# Reading a Helical Binder's Interface, Step by Step

## The surface to be covered

The surface in question is a largely nonpolar patch on a lipoprotein-related protein from Budvicia, bordered by charged residues. A small binder lays two helices across it. Every structure and every effect on binding described here is a prediction model's reasonable estimate, not a laboratory measurement.

Target sequence: MRFLKVLGSAAVVVSLIGCTTTNDPMADDKLIACAGAVTGNLTYMERMALPDDAVITVNLSDISLADAPATVISSVSFRADGRQVPFNFTLPFASEQVKAAQTIAVSAKITQGDRLLFITTSVNEVLTQGKPSAANLVLERVR

Starting binder sequence: SEEELARFFLRKYREMLRKIREVLENAGNYSEEEVRRKIRKIRMNFRFFALRFMEFVEEARAAA

Computed backbone of the complex, before any changes:
């Protein structure tokens, strides 16, 4: 069981683990190779509007260890604030975080307070094994 | 509500079992290796979803 106490509050959380930037335009691979991003969009098939206080959370995770919790590489959260699907997202990562991973996936959820409105229900693989650095997610309504 | 969450999770679990059953019912169309690979993928998809779902459940309970 997981005990991290971050609740479904409307908070914008951007997790950048070990990512650094470089000012050298001729850069060797040292610091430029540290940064990359997975981009994409997410939507759902139901014709329903999100409440303004809905929070969209997108995670980029190393899921290589089938019997262990996923290791979160990057996470972004934002409020709907009157916007509706599709939403664009960007998940930055450092090259070191993905270098040894066998399987990396993107997941997302949409919450309102302590209610789960939508969640991804399939593995959306990126970055490894020839997979692209992009994901288009279709979330399933929790009902 | 906890009832809604439980119902949703159980539905996804039964869906996984149904997909596995379909692979086994059509197993004659595939090699043994292909059947094993298909079932592993179905189980991995469900496991990934279940972990993310349980993560939410735990966060919601901690906030209450």
């Amino acid at each position: 069981m997981r005990f991290l106490k971050v609740l479904g509050s409307a908070a914008v959380v951007v997790s950048l683990i070990g990512c650094t930037t470089t000012n050298d335009p001729m850069a060797d691979d040292k610091l430029i190779a540290c940064a990359g991003a997975v981009t994409g969009n997410l939507t759902y098939m139901e014709r329903m509007a999100l409440p303004d206080d809905a929070v969209i959370t997108v995670n980029l995770s190393d899921i290589s260890l089938a019997d262990a919790p996923a290791t979160v590489i990057s996470s972004v959260s934002f409020r709907a604030d009157g916007r509706q699907v599709p939403f664009n997202f960007t998940l930055p990562f450092a090259s070191e975080q993905v270098k040894a991973a066998q399987t990396i996936a993107v997941s997302a959820k949409i919450t309102q307070g302590d209610r789960l409105l939508f969640i991804t229900t399939s593995v959306n693989e990126v970055l490894t094994q020839g997979k692209p650095s992009a994901a288009n997610l279709v979330l399933e309504r929790v009902r | 509500s906890e009832e809604e969450l439980a119902r949703f999770f159980l539905r996804k679990y039964r869906e996984m079992l149904r997909k596995i059953r379909e692979v086994l019912e059509n197993a004659g169309n595939y090699s043994e290796e292909e059947v094993r690979r298909k079932i592993r993928k179905i189980r991995m998809n469900f496991r990934f979803f279940a972990l993310r779902f349980m993560e939410f459940v735990e966060e919601a309970r901690a906030a209450a």

On the target, strand residues A105, S107, L116 and I119 form much of the patch. Loops around A66, T121 and V123 border it, as does the stretch from E140 to R143. Charge comes from K109, D114, R115, E140 and R143. The binder's helix 1 reaches the E140 to R143 stretch, while its helix 2 crosses the strands.

Each step below tests one or more replacements on the template, meaning the best design so far. A replacement is carried forward only if the predicted binding improves.

## The A66 loop and the T121 patch

Step 1: What happens with R47→L in the binder's helix 2?

Result: Predicted binding stays about the same, so the template keeps R47. In the template, R47 packs against the target's A66 and hydrogen-bonds to its backbone. L47 gives up both and rests on D67 instead. The likely inference is that the R47 contacts add little overall.

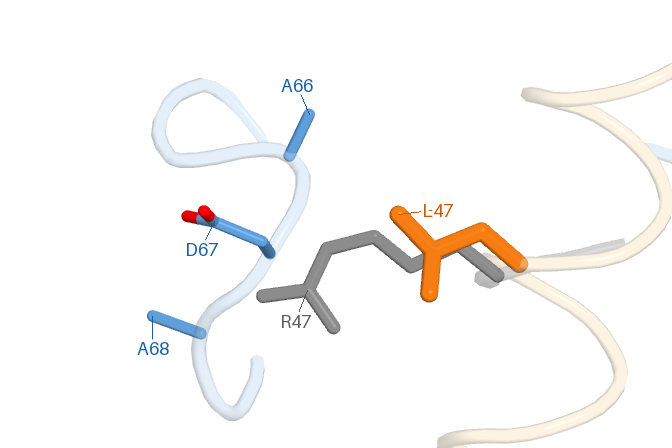
Close-up of R47→L, with the old side chain in gray, the new one in orange and the target's A66, D67 and A68 in blue. Only one of the repeated predictions is pictured each time, with dashes for its possible hydrogen bonds; the text goes by what most predictions agree on, which may be fewer bonds.

Step 2: What does F49→S do, also in helix 2?

Result: The replacement is predicted to bind far worse, and the template stands. F49 packs on the target's T121. The model finds no dependable placement for S49, so there are no new contacts to compare. Serine is small and polar, and probably leaves this spot without enough nonpolar surface.

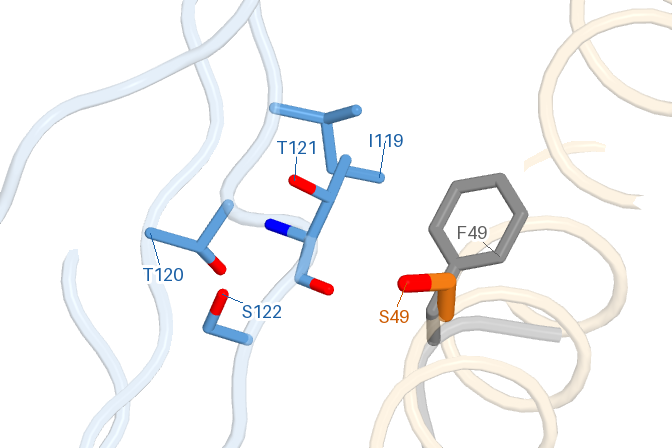
Close-up of F49→S beside the target's I119, T120, T121 and S122.

## Both helices across the strands

Step 3: How does the template respond to K12→L in helix 1 together with F48→T + F53→V in helix 2?

Result: The modelled interface deteriorates sharply, and none of the three is kept. K12 forms a salt bridge with the target's E140, F48 packs on I63, A105, S107 and V123, and F53 covers L116 and I119. The new side chains have no reliable modelled position. The set removes a charge pairing and two aromatic rings at once, so the loss can't be assigned to any one of them.

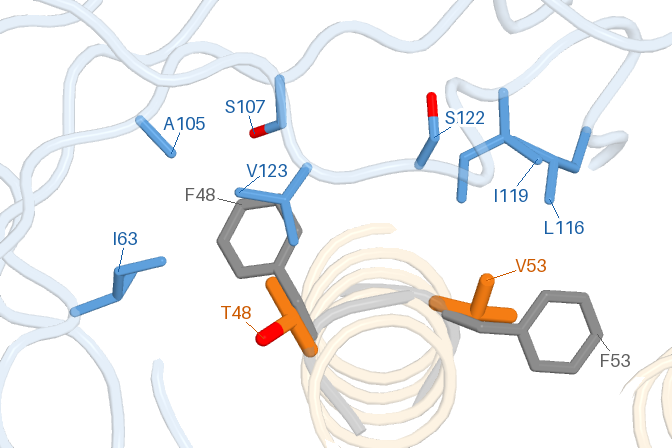
Close-up of F48→T and F53→V, laid onto the earlier design's pose, near the target's I63, A105, S107, L116, I119, S122 and V123.

Step 4: What if F56→M is made near the end of helix 2?

Result: There is no real change in predicted binding, and F56 remains. F56 packs on the target's T111, D114, R115 and L116, whereas M56 packs on K109, L116 and I119. The whole pose shifts: L5 loses L116 and K12 loses its packing on E140, while F8 gains R141 and E55 gains P69 and A70. These gains and losses may roughly cancel.

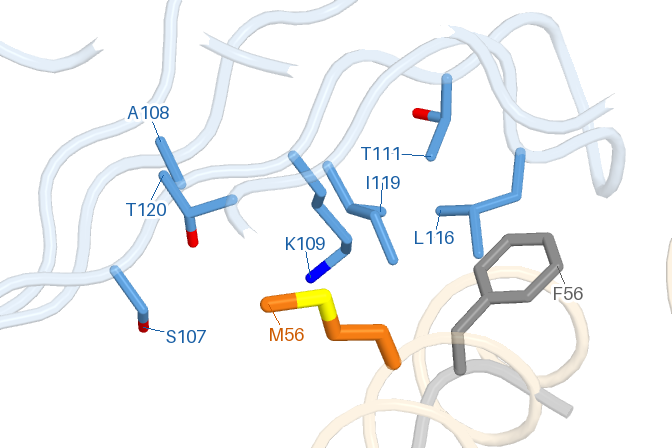
Close-up of F56→M near the target's S107, A108, K109, T111, L116, I119 and T120.

Step 5: What is the effect of F8→W in helix 1 combined with F48→I + F56→Y in helix 2?

Result: A large predicted loss follows, and the template is unchanged. F8 packs on the target's I119, T121, E140 and V142, and F48 and F56 hold the strand contacts already described. No trustworthy placement emerges for the new trio, so the contacts can't show which replacement does the damage.

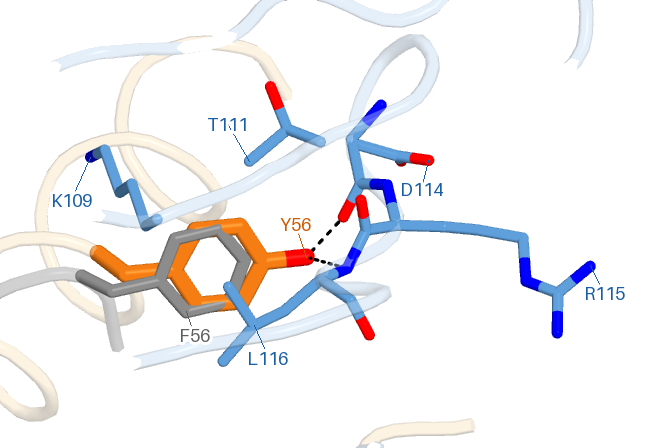
Close-up of F56→Y near the target's K109, T111, D114, R115 and L116.

Step 6: And R47→Y + F49→Y + E55→D, all in helix 2?

Result: Predicted binding is far weaker, and all three are set aside. R47 touches the target's A66 and F49 touches T121, while E55 has no steady contact to lose. The model again gives no usable pose, and this step alone can't separate the three effects.

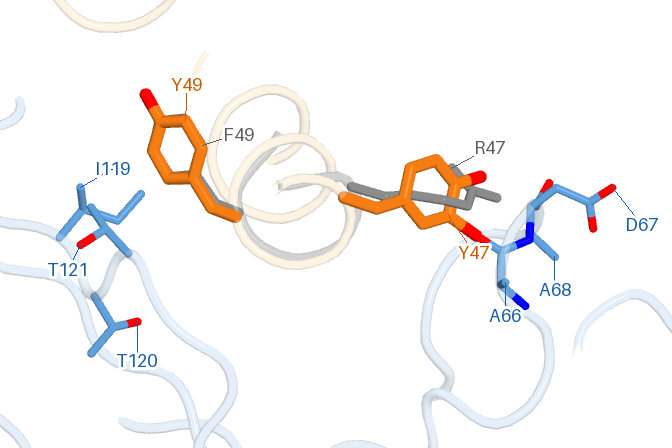
Close-up of F49→Y and R47→Y near the target's A66, D67, A68, I119, T120 and T121.

## The loop at S122 and V123

Step 7: What does F48→Y change by itself?

Result: The variant is predicted to bind worse, so F48 stays. Y48 still packs on the target's I63 and V123 but loses A105 and S107. Elsewhere, R11 and N45 lose their hydrogen bonds to the backbones of R143 and V123, and R47 lets go of A66. Tyrosine's added polar hydroxyl may fit poorly in this largely nonpolar contact.

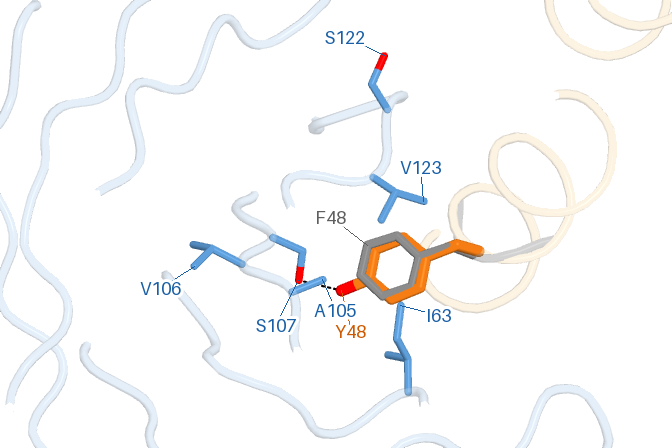
Close-up of F48→Y near the target's I63, A105, V106, S107, S122 and V123.

Step 8: What follows from N45→D, at the start of the helix 2 contact?

Result: The modelled interface improves, and D45 enters the template. N45 packs on the target's V123 and hydrogen-bonds to its backbone. D45 keeps that hydrogen bond and packs on S122 instead. The two side chains are nearly the same size, so the new negative charge may be what strengthens the interaction.

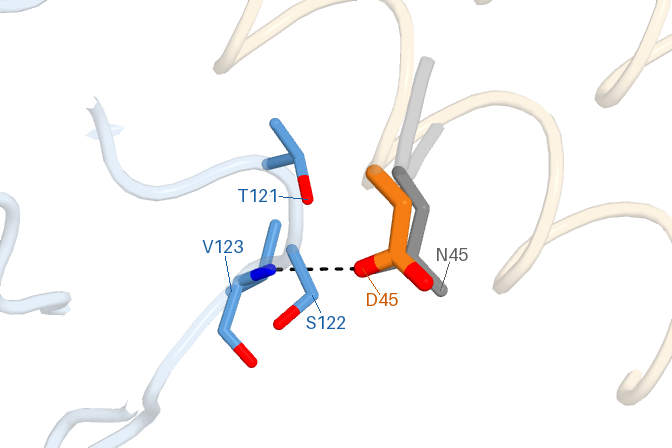
Close-up of N45→D near the target's T121, S122 and V123.

## The end near D114

Step 9: With D45 in place, how does F56→H fare?

Result: Predicted binding is about level with the template, which keeps F56. H56 retains L116 and adds a hydrogen bond to the backbone of the target's D114, but gives up packing on T111 and R115. R52 also loses S107. A polar contact seems to make up for the lost packing.

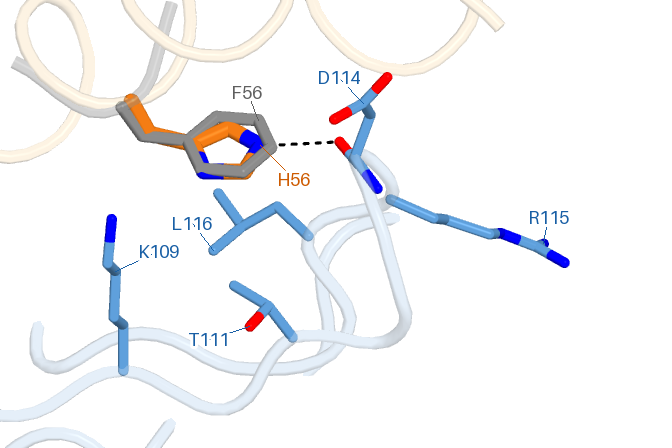
Close-up of F56→H near the target's K109, T111, D114, R115 and L116.

Step 10: What does F56→Y do when it is the only replacement?

Result: Predicted binding is weaker, and F56 is retained. Y56 packs on the target's K109 and L116 and hydrogen-bonds to the backbones of D114 and L116. F48 gains S122, but in helix 1 E4 loses R143 and F8 loses T121. Those distant losses may outweigh the local hydrogen bonds.

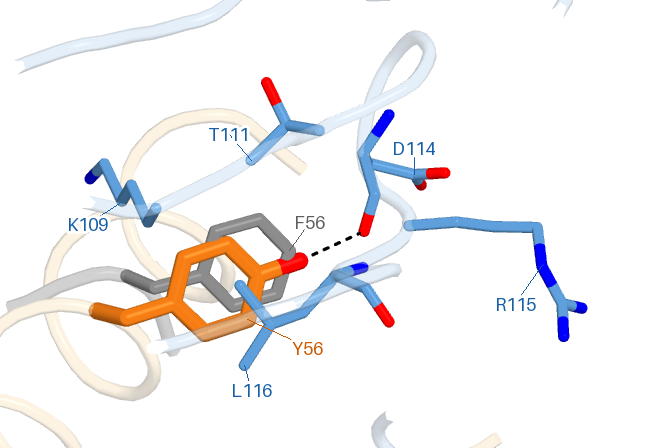
Close-up of F56→Y, made alone, near the target's K109, T111, D114, R115 and L116.

Step 11: And F56→K?

Result: This gives a large predicted loss, leaving the template as it was. F56's packing is replaced by a side chain the model can't place dependably. Lysine is positively charged, and the target's K109 and R115 are close by, so repulsion is a plausible cause.

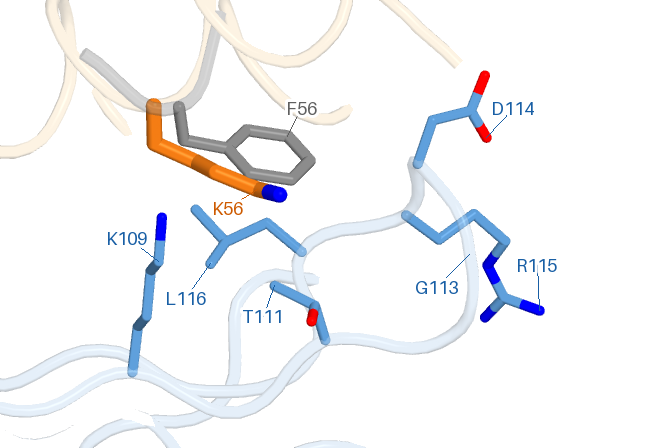
Close-up of F56→K near the target's K109, T111, G113, D114, R115 and L116.

## Around S122 and T121

Step 12: What does D45→E do, lengthening the side chain but keeping its charge?

Result: The modelled interface deteriorates, and D45 stays. D45 packs on the target's S122 and hydrogen-bonds to the backbone of V123, whereas E45 makes only slight contact with V123. F48 also loses A105 and S107, and F56 loses D114. Since the charge is the same, the extra length is the likely problem.

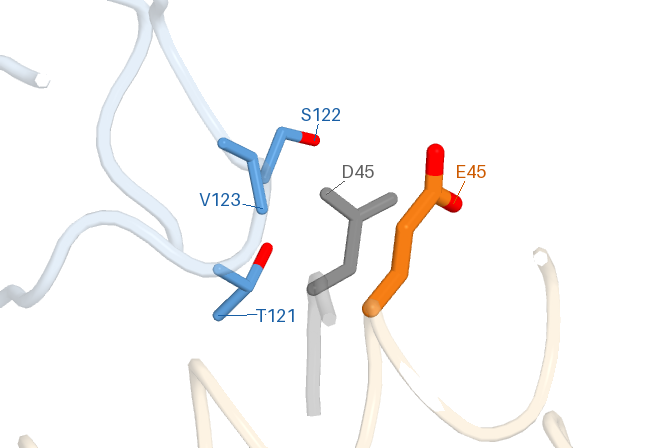
Close-up of D45→E near the target's T121, S122 and V123.

Step 13: What does F49→Y do without other replacements?

Result: It is predicted to bind far worse, and F49 remains. Both F49 and Y49 pack on the target's I119 and T121, so the listed contacts do not explain the drop. The added polar hydroxyl may be poorly tolerated here.

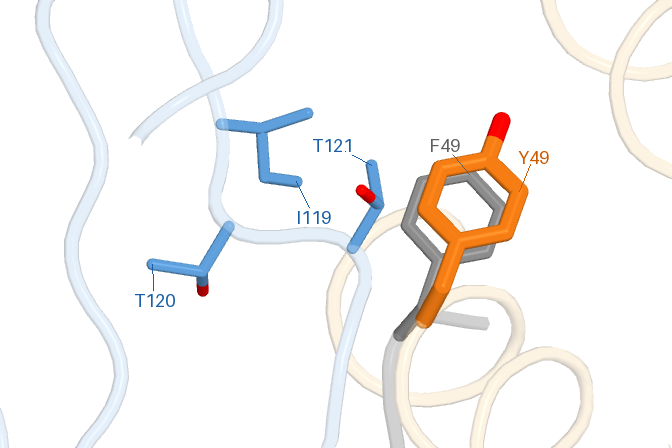
Close-up of F49→Y, made alone, near the target's I119, T120 and T121.

## From the S107 strand to the E140 edge

Step 14: What does R52→L do in helix 2?

Result: There is a predicted gain, and L52 joins D45 in the template. R52 packs on the target's S107, while L52 packs on A108 and I119. F8 loses T121 along the way. An uncharged, nonpolar side chain probably suits these nonpolar neighbors better.

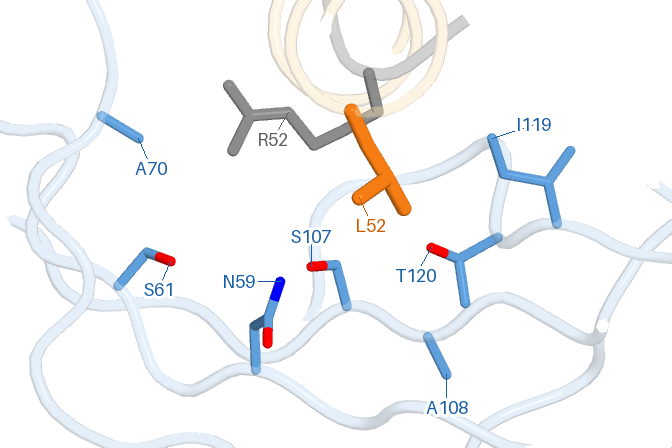
Close-up of R52→L near the target's N59, S61, A70, S107, A108, I119 and T120.

Step 15: What happens when F8→Y in helix 1 is combined with F53→L + F56→H in helix 2?

Result: Predicted binding is stronger, and all three are carried forward. Y8 hydrogen-bonds to the target's E140 and packs on V142 and R143, giving up I119. L53 only lightly meets L116 and I119. H56 hydrogen-bonds to K109 and to the backbone of D114 and still packs on L116. L52 moves from I119 to S107. The new polar contacts may help, but the gain belongs to the set: F56→H alone made little difference on an earlier template, and the other two have no solo test.

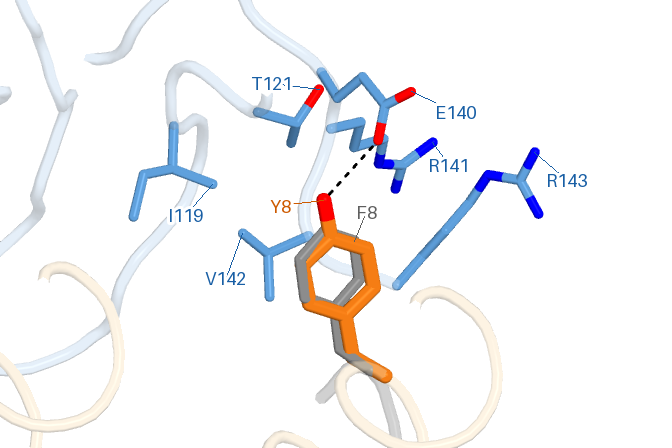
Close-up of F8→Y near the target's I119, T121, E140, R141, V142 and R143.

## The I119 and T121 patch

Step 16: What does F49→L do on this template?

Result: Predicted binding holds steady, and F49 is kept. L49 packs on the same target residues, I119 and T121, and L52 regains I119. Leucine is also nonpolar, which may be why it serves about as well as phenylalanine.

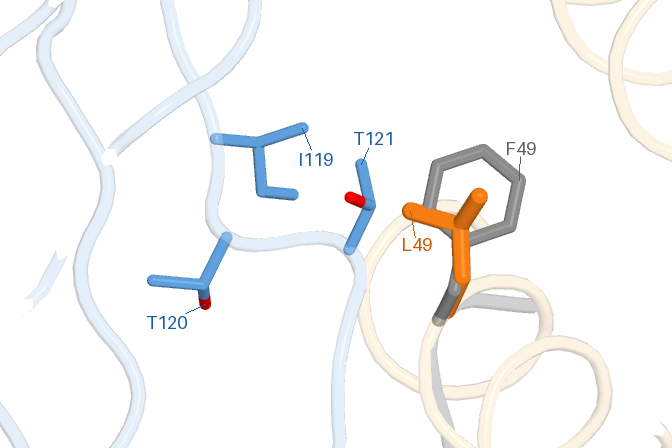
Close-up of F49→L near the target's I119, T120 and T121.

The best design is therefore the step 15 template, carrying F8→Y, N45→D, R52→L, F53→L and F56→H. It is predicted to bind far better than the starting binder.

Final binder sequence: SEEELARYFLRKYREMLRKIREVLENAGNYSEEEVRRKIRKIRMDFRFFALLLMEHVEEARAAA

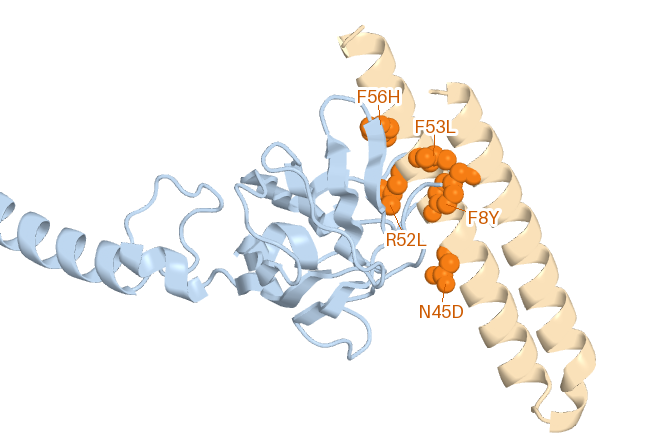
The whole final complex, with the target in pale blue, the binder in pale orange and the side chains that differ from the start as orange spheres.

## What this target wants from a binder

The predictions favor a nonpolar center in helix 2. Position 49, over the target's I119 and T121, accepts phenylalanine or leucine, but not serine or tyrosine. Position 48, over I63, A105, S107 and V123, favors phenylalanine over tyrosine; threonine and isoleucine appear only in failed combinations. At position 52, leucine is favored over arginine.

Position 45 calls for a short, negatively charged side chain by S122 and V123: aspartate does better than both asparagine and the longer glutamate. Position 56, near K109, D114 and L116, is more flexible. Phenylalanine, methionine and histidine score alike when tested singly, but tyrosine is worse and lysine much worse, so a positive charge is best avoided there.

Tyrosine at 8 and leucine at 53 look promising, though only as part of a set with histidine at 56. Position 47 matters little when arginine becomes leucine. At the edges, the final model keeps salt bridges from K12 to the target's E140 and from E59 to K109. Neither is tested alone, but opposite charges there make sense. E15 sits near E140 with the same charge, a possible weak point that no step examines.